Student: The target is a YlbF family regulator from Eubacterium, and the binder is a nanobody, numbered sequentially along its chain.

Target: MSDTPMELARDIVNLIMESESYQRYKSALEQIISTPEQLEKLKEVISLQNEFGKKRLRGEDDFFLERHVSQNYYKLLLDEDMRDFFKYRKELADTFVSVYNTIADESFVKTLGITLS

Starting binder: QVQLVESGGGLVQAGGSLRLSCAVSGRTFSRLIIGWFRQAPGKEREFVATITPGGSFTLYADSVKGRFTISRDTAKNMVFLQMNSLKIEDTALYYCAVSEFLFGGGLISPDGVDYWGQGTQVTVSS

Tutor: Every structure and outcome here is a computed prediction, with no measurement behind it.

Student: True or false: relative to the starting baseline, G54D with G106S would favor binding.

Tutor: False; they are predicted to disfavor it. The binder's Gly54 and Gly106 make backbone hydrogen bonds to target Glu66 and Tyr73, respectively. The candidate cannot be placed reliably, so repulsion between the new aspartate and Glu66 is only a guess.

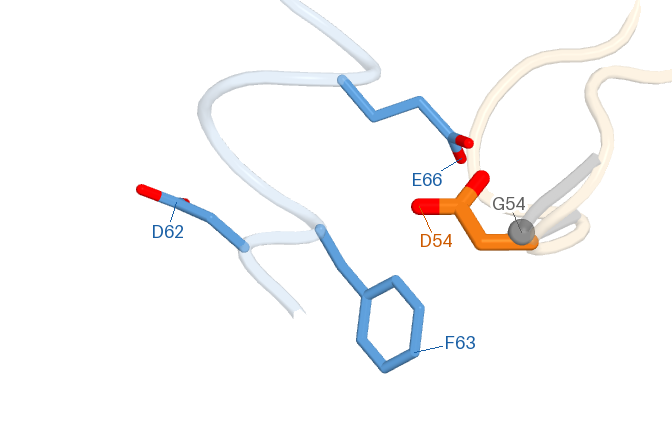
G54D overlaid on the earlier pose near target Asp62, Phe63 and Glu66, with the old side chain gray, the new orange and the target blue. Each close-up shows one of several predicted models, with close polar atoms joined by dashes; the text follows the consensus of the predictions, so the two can differ.

Student: Is binding better after I33V and S56H, or not?

Tutor: Better, in the prediction, and both enter the baseline. In CDR2, Ser56 hydrogen-bonds to target Glu66 and the backbone of Phe63 and Arg67. Histidine instead bonds to target Asp61 and lies against Asp61, Phe63 and Glu66, keeping its own backbone bonds, while binder Gly55 gains one to Glu66. Binder Val33 and Leu107 loosen their hold on target Tyr74, so histidine seems the likelier contributor, though this pair cannot establish that.

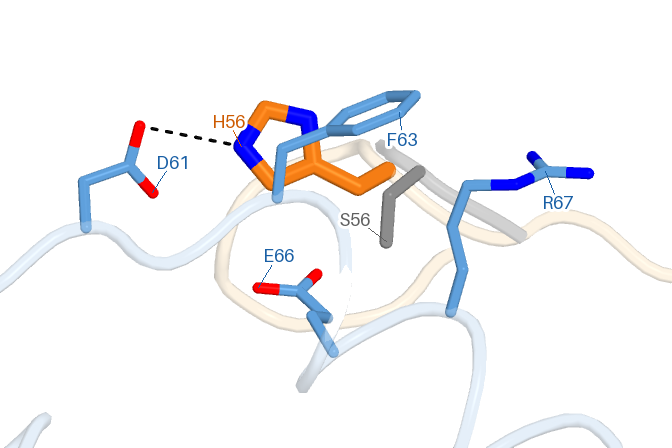
S56H beside target Asp61, Phe63, Glu66 and Arg67.

Student: If T50S and F103T went in, would the complex be more or less stable?

Tutor: Far less stable, as modelled. Binder Thr50 only grazes target Tyr74, while Phe103 in CDR3 rests against target Gln49. Losing the ring may matter, but no trustworthy pose emerges to explain the drop.

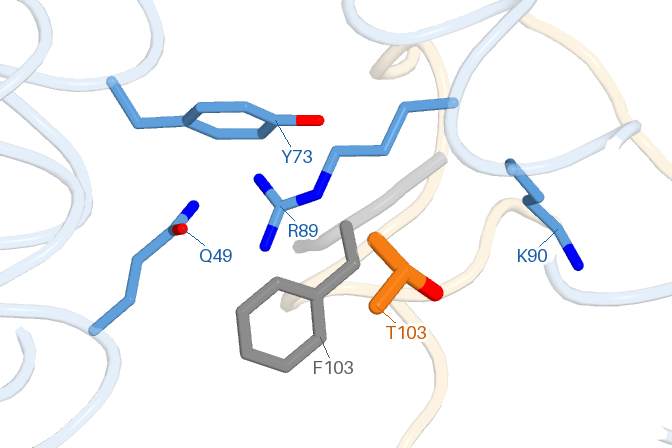
F103T near target Gln49, Tyr73, Arg89 and Lys90.

Student: True or false: R31L would favor binding.

Tutor: True, by prediction, and it joins the baseline. Arg31 in CDR1 hardly reaches target Leu57, whereas leucine packs against target Arg56. The gain may come from that packing or from removing a positive charge near another.

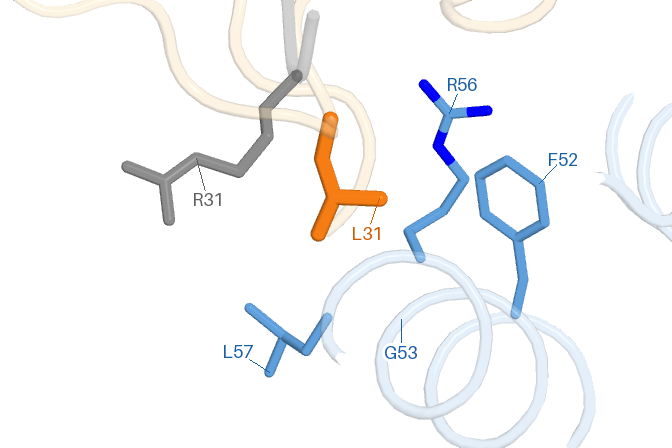
R31L beside target Arg56 and Leu57.

Student: Is binding better after H56S?

Tutor: No, it is predicted to be far worse. Serine recovers its earlier bonds but gives up target Asp61. Binder Gly55 also loses its bond to target Glu66, and binder Pro53 its packing against target Phe52. This isolates histidine's value, which plausibly lies in reaching Asp61 and seating the loop.

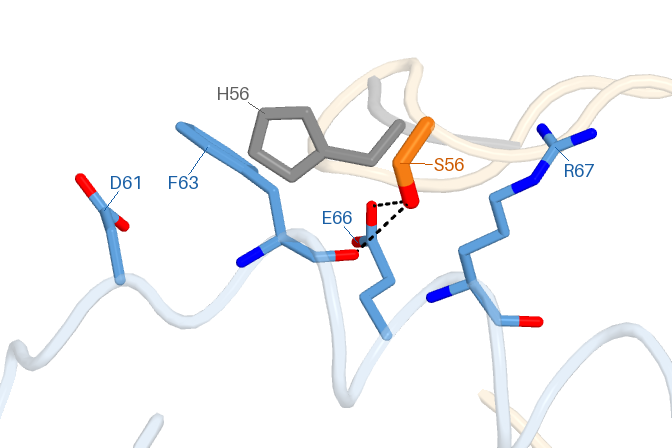
H56S among target Asp61, Phe63, Glu66 and Arg67.

Student: With G55P and F101N, would the complex be more or less stable?

Tutor: Much less stable, as computed. Binder Gly55 bonds to target Glu66 through its backbone, and proline has no amide hydrogen to donate. Binder Phe101 covers target Phe52, Val69, Ser70 and Tyr73, a largely hydrophobic patch ill suited to asparagine. Either could hurt, but the candidate's placement is too uncertain to tell.

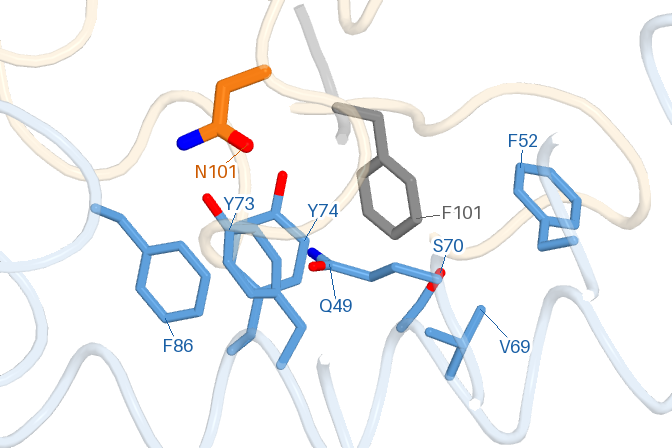
F101N overlaid on the earlier pose near target Phe52, Val69, Ser70 and Tyr73.

Student: True or false: P53V would favor binding.

Tutor: False; predicted binding weakens. Valine keeps proline's contact with target Phe52 and adds packing and a backbone bond to target Arg56, but binder Leu31 loses its own packing there. Proline's rigidity may be worth more than the additions.

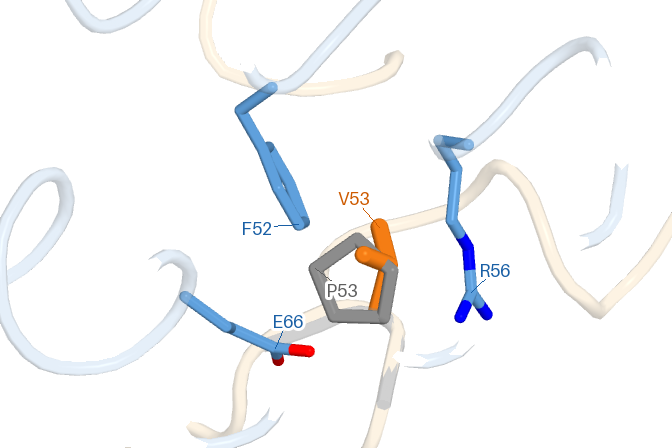
P53V beside target Phe52, Arg56 and Glu66.

Student: Is binding better after F101P and G106S, or not?

Tutor: It is far worse in the model. Proline abandons the hydrophobic patch that binder Phe101 covers, and serine loses glycine's backbone bond to target Tyr73. Both losses probably loosen CDR3.

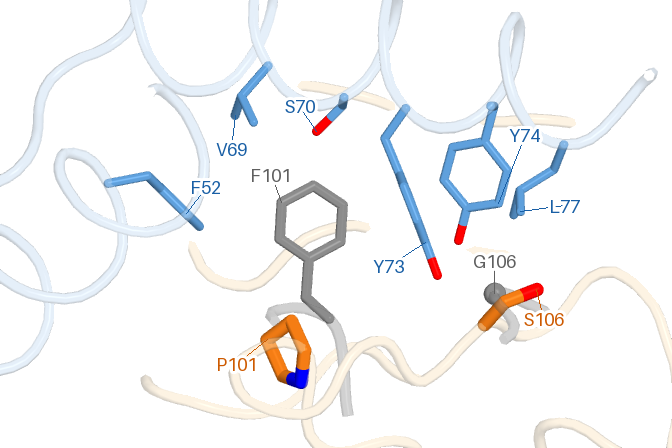
F101P and G106S near target Phe52, Val69, Tyr73 and Tyr74.

Student: Would H56S, G105F and L107P make the complex more or less stable?

Tutor: Less stable, by prediction. Binder Phe105 finds new packing against target Gln49, Phe52, Val69 and Tyr73, but the pose shifts. On the binder, Ser56 lacks the bond to target Asp61, Gly106 loses its bond to target Tyr73, and Pro107 makes no lasting contact. The added ring apparently cannot compensate.

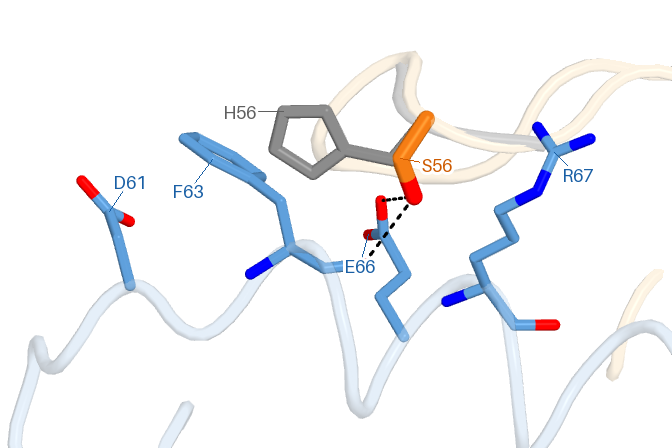
H56S near target Asp61, Phe63, Glu66 and Arg67.

Student: True or false: L59Y, E100D and L102T would favor binding.

Tutor: False; they are expected to disfavor it strongly. Tyrosine adds a hydrogen bond to target Ser70, threonine extends from target Gln49 to Phe52 and Gly53, and either acid merely brushes target Lys90. However, binder Gly55 and His56 lose their backbone bonds at target Glu66 and Arg67, which may outweigh those gains.

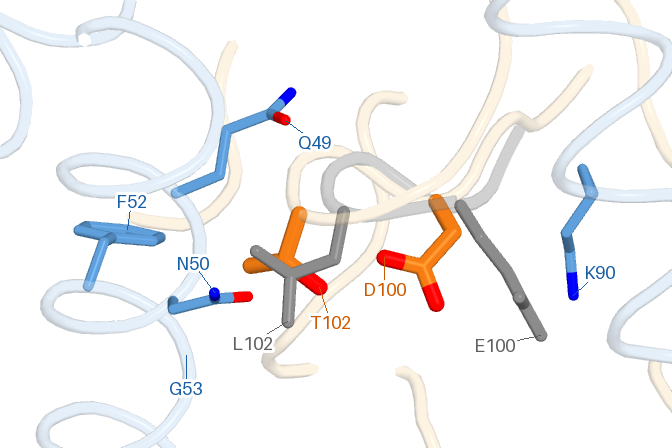
L102T and E100D near target Gln49, Phe52, Gly53 and Lys90.

Student: Is binding better after S30G, L31A and T52M?

Tutor: Not better; it is predicted to be about unchanged, so the baseline stays. Glycine keeps the backbone bond to target Arg56, alanine loses leucine's packing there, and methionine touches target Glu66 without threonine's hydrogen bond. Those side-chain contacts may be dispensable, unless the mutations offset one another.

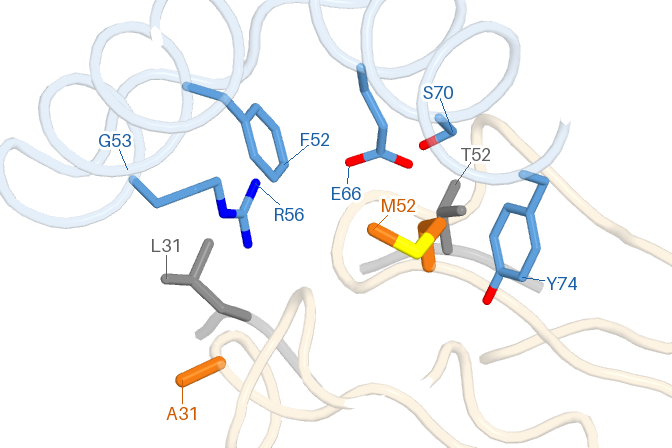
T52M and L31A near target Phe52, Arg56 and Glu66.

Student: If L102Q, G104A and G106I went in, would stability rise or fall?

Tutor: Computed stability falls. Both glycines trade backbone bonds to target Tyr73 for packing, and glutamine loses leucine's contact with target Gln49. The binder shifts, and its Gly55 no longer bonds to target Glu66. Glycine may be what lets CDR3 approach closely enough to bond.

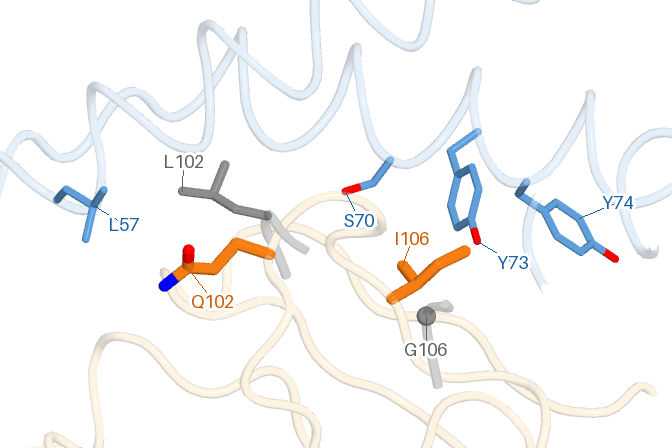
G106I and L102Q near target Leu57, Tyr73 and Tyr74, with the old binder overlaid on the new pose.

Student: True or false: S99D, E100R and D114N would favor binding.

Tutor: True, as predicted, and all three join the baseline. Binder Asp99 forms a salt bridge to target Lys90, where serine makes no lasting contact. Binder Arg100, replacing a scarcely engaged glutamate, pairs with target Asp94 and packs against Val97. Binder Asn114 exchanges a salt bridge to Lys90 for hydrogen bonds to Lys90 and Asp94. Charge matching probably helps, though no mutation earns the credit alone. The binder's rings also rearrange: Phe101 now lies on target Lys90, Ala93, Asp94 and Val97, while binder Phe103 covers the patch around target Phe52.

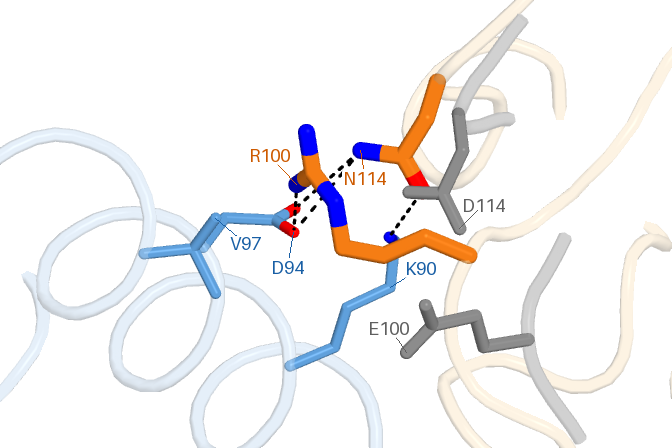
D114N and E100R near target Lys90, Asp94 and Val97, with the old binder overlaid on the new pose.

Student: Is binding better after P53I, L59F and N114R, or not?

Tutor: It is predicted to be much worse. Isoleucine and phenylalanine keep their predecessors' partners, while arginine swaps asparagine's hydrogen bonds for a salt bridge to target Asp94. Binder Leu31 slips off target Leu57, and binder Phe101 off target Ala93 and Asp94. These changes only partly explain so large a drop.

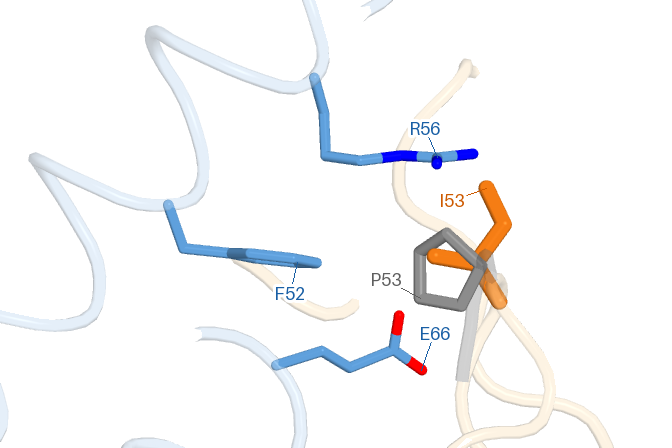
P53I beside target Phe52, Arg56 and Glu66.

Student: With S30E, F101G and G105L, would the complex be more or less stable?

Tutor: Far less stable, in the model. Glutamate keeps the backbone bond to target Arg56, and leucine gains packing against target Tyr73, Phe86 and Lys90. But binder Phe101's contacts vanish, binder Arg100 leaves target Val97, and binder Gly106 loses a bond to target Tyr74. The missing ring is a likely contributor.

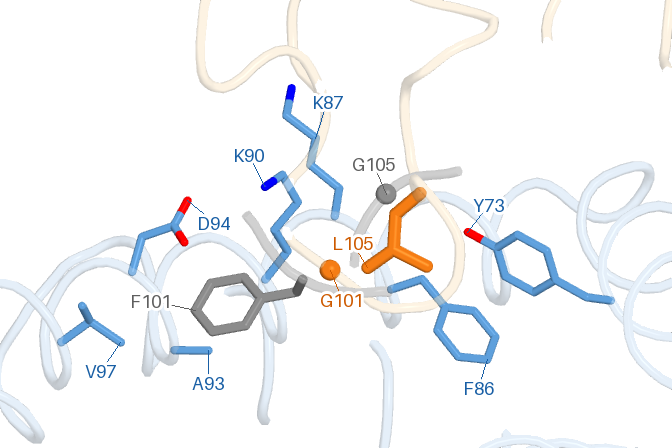
G105L and F101G near target Tyr73, Phe86, Lys90 and Val97.

Student: True or false: L102V with G105L would favor binding.

Tutor: False; modelled binding worsens. Valine retains the contact with target Phe52, and leucine packs against target Phe86 and Lys87, whereas glycine only skims the surface. The contacts do not explain this result.

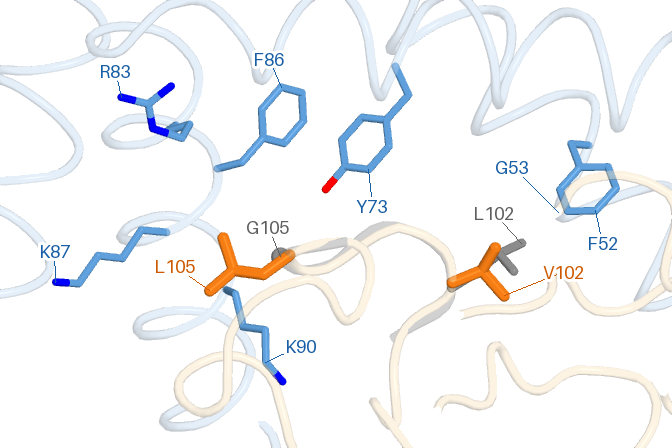
G105L and L102V near target Phe52, Phe86 and Lys87.

Student: Is binding better after L31N, T50S and F103L?

Tutor: No, it is expected to be worse. Binder Leu103 leaves the hydrophobic patch that phenylalanine covers, and asparagine gives up packing against target Arg56 and Leu57. Serine changes little. Binder Arg100 also loses target Val97, and binder Asn114 its bond to target Asp94. Reduced packing is a plausible cause.

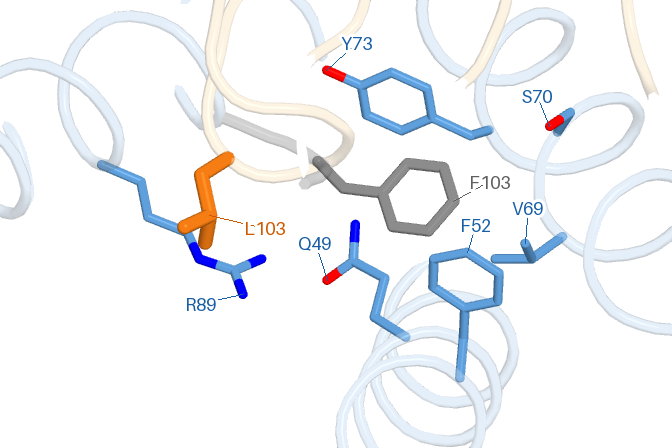
F103L near target Gln49, Phe52, Val69 and Tyr73.

Student: Which design comes out best overall?

Tutor: The one carrying R31L, I33V, S56H, S99D, E100R and D114N. It is predicted to bind far better than the start, with a confidently modelled interface.

Final binder: QVQLVESGGGLVQAGGSLRLSCAVSGRTFSLLVIGWFRQAPGKEREFVATITPGGHFTLYADSVKGRFTISRDTAKNMVFLQMNSLKIEDTALYYCAVDRFLFGGGLISPDGVNYWGQGTQVTVSS

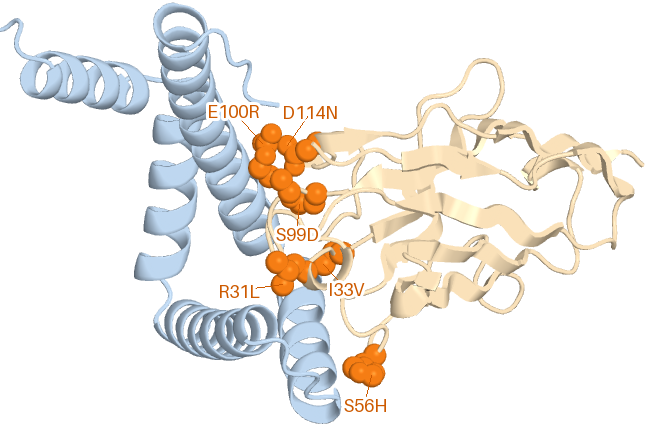
The final complex, with the target pale blue, the binder pale orange and the changed side chains as orange spheres.

Student: What does this target want from a binder?

Tutor: In CDR2, the predictions favor His56 reaching target Asp61, Gly54 and Gly55 bonding to target Glu66, and Pro53 against target Phe52. In CDR1, they prefer leucine to arginine at 31, beside target Arg56.

In CDR3, they favor aromatic rings at 101 and 103, covering the target surfaces around Val97 and Phe52. They also favor an acid at 99, a base at 100 and a neutral amide at 114, together matching target Lys90 and Asp94.

They argue against serine at binder position 56 and valine at 53. Replacing either CDR3 phenylalanine or the glycines at 104 to 106 also looks unfavorable, though that evidence comes from combined mutations. Extra packing is a poor trade in these models when it costs backbone bonds to target Glu66 or Tyr73.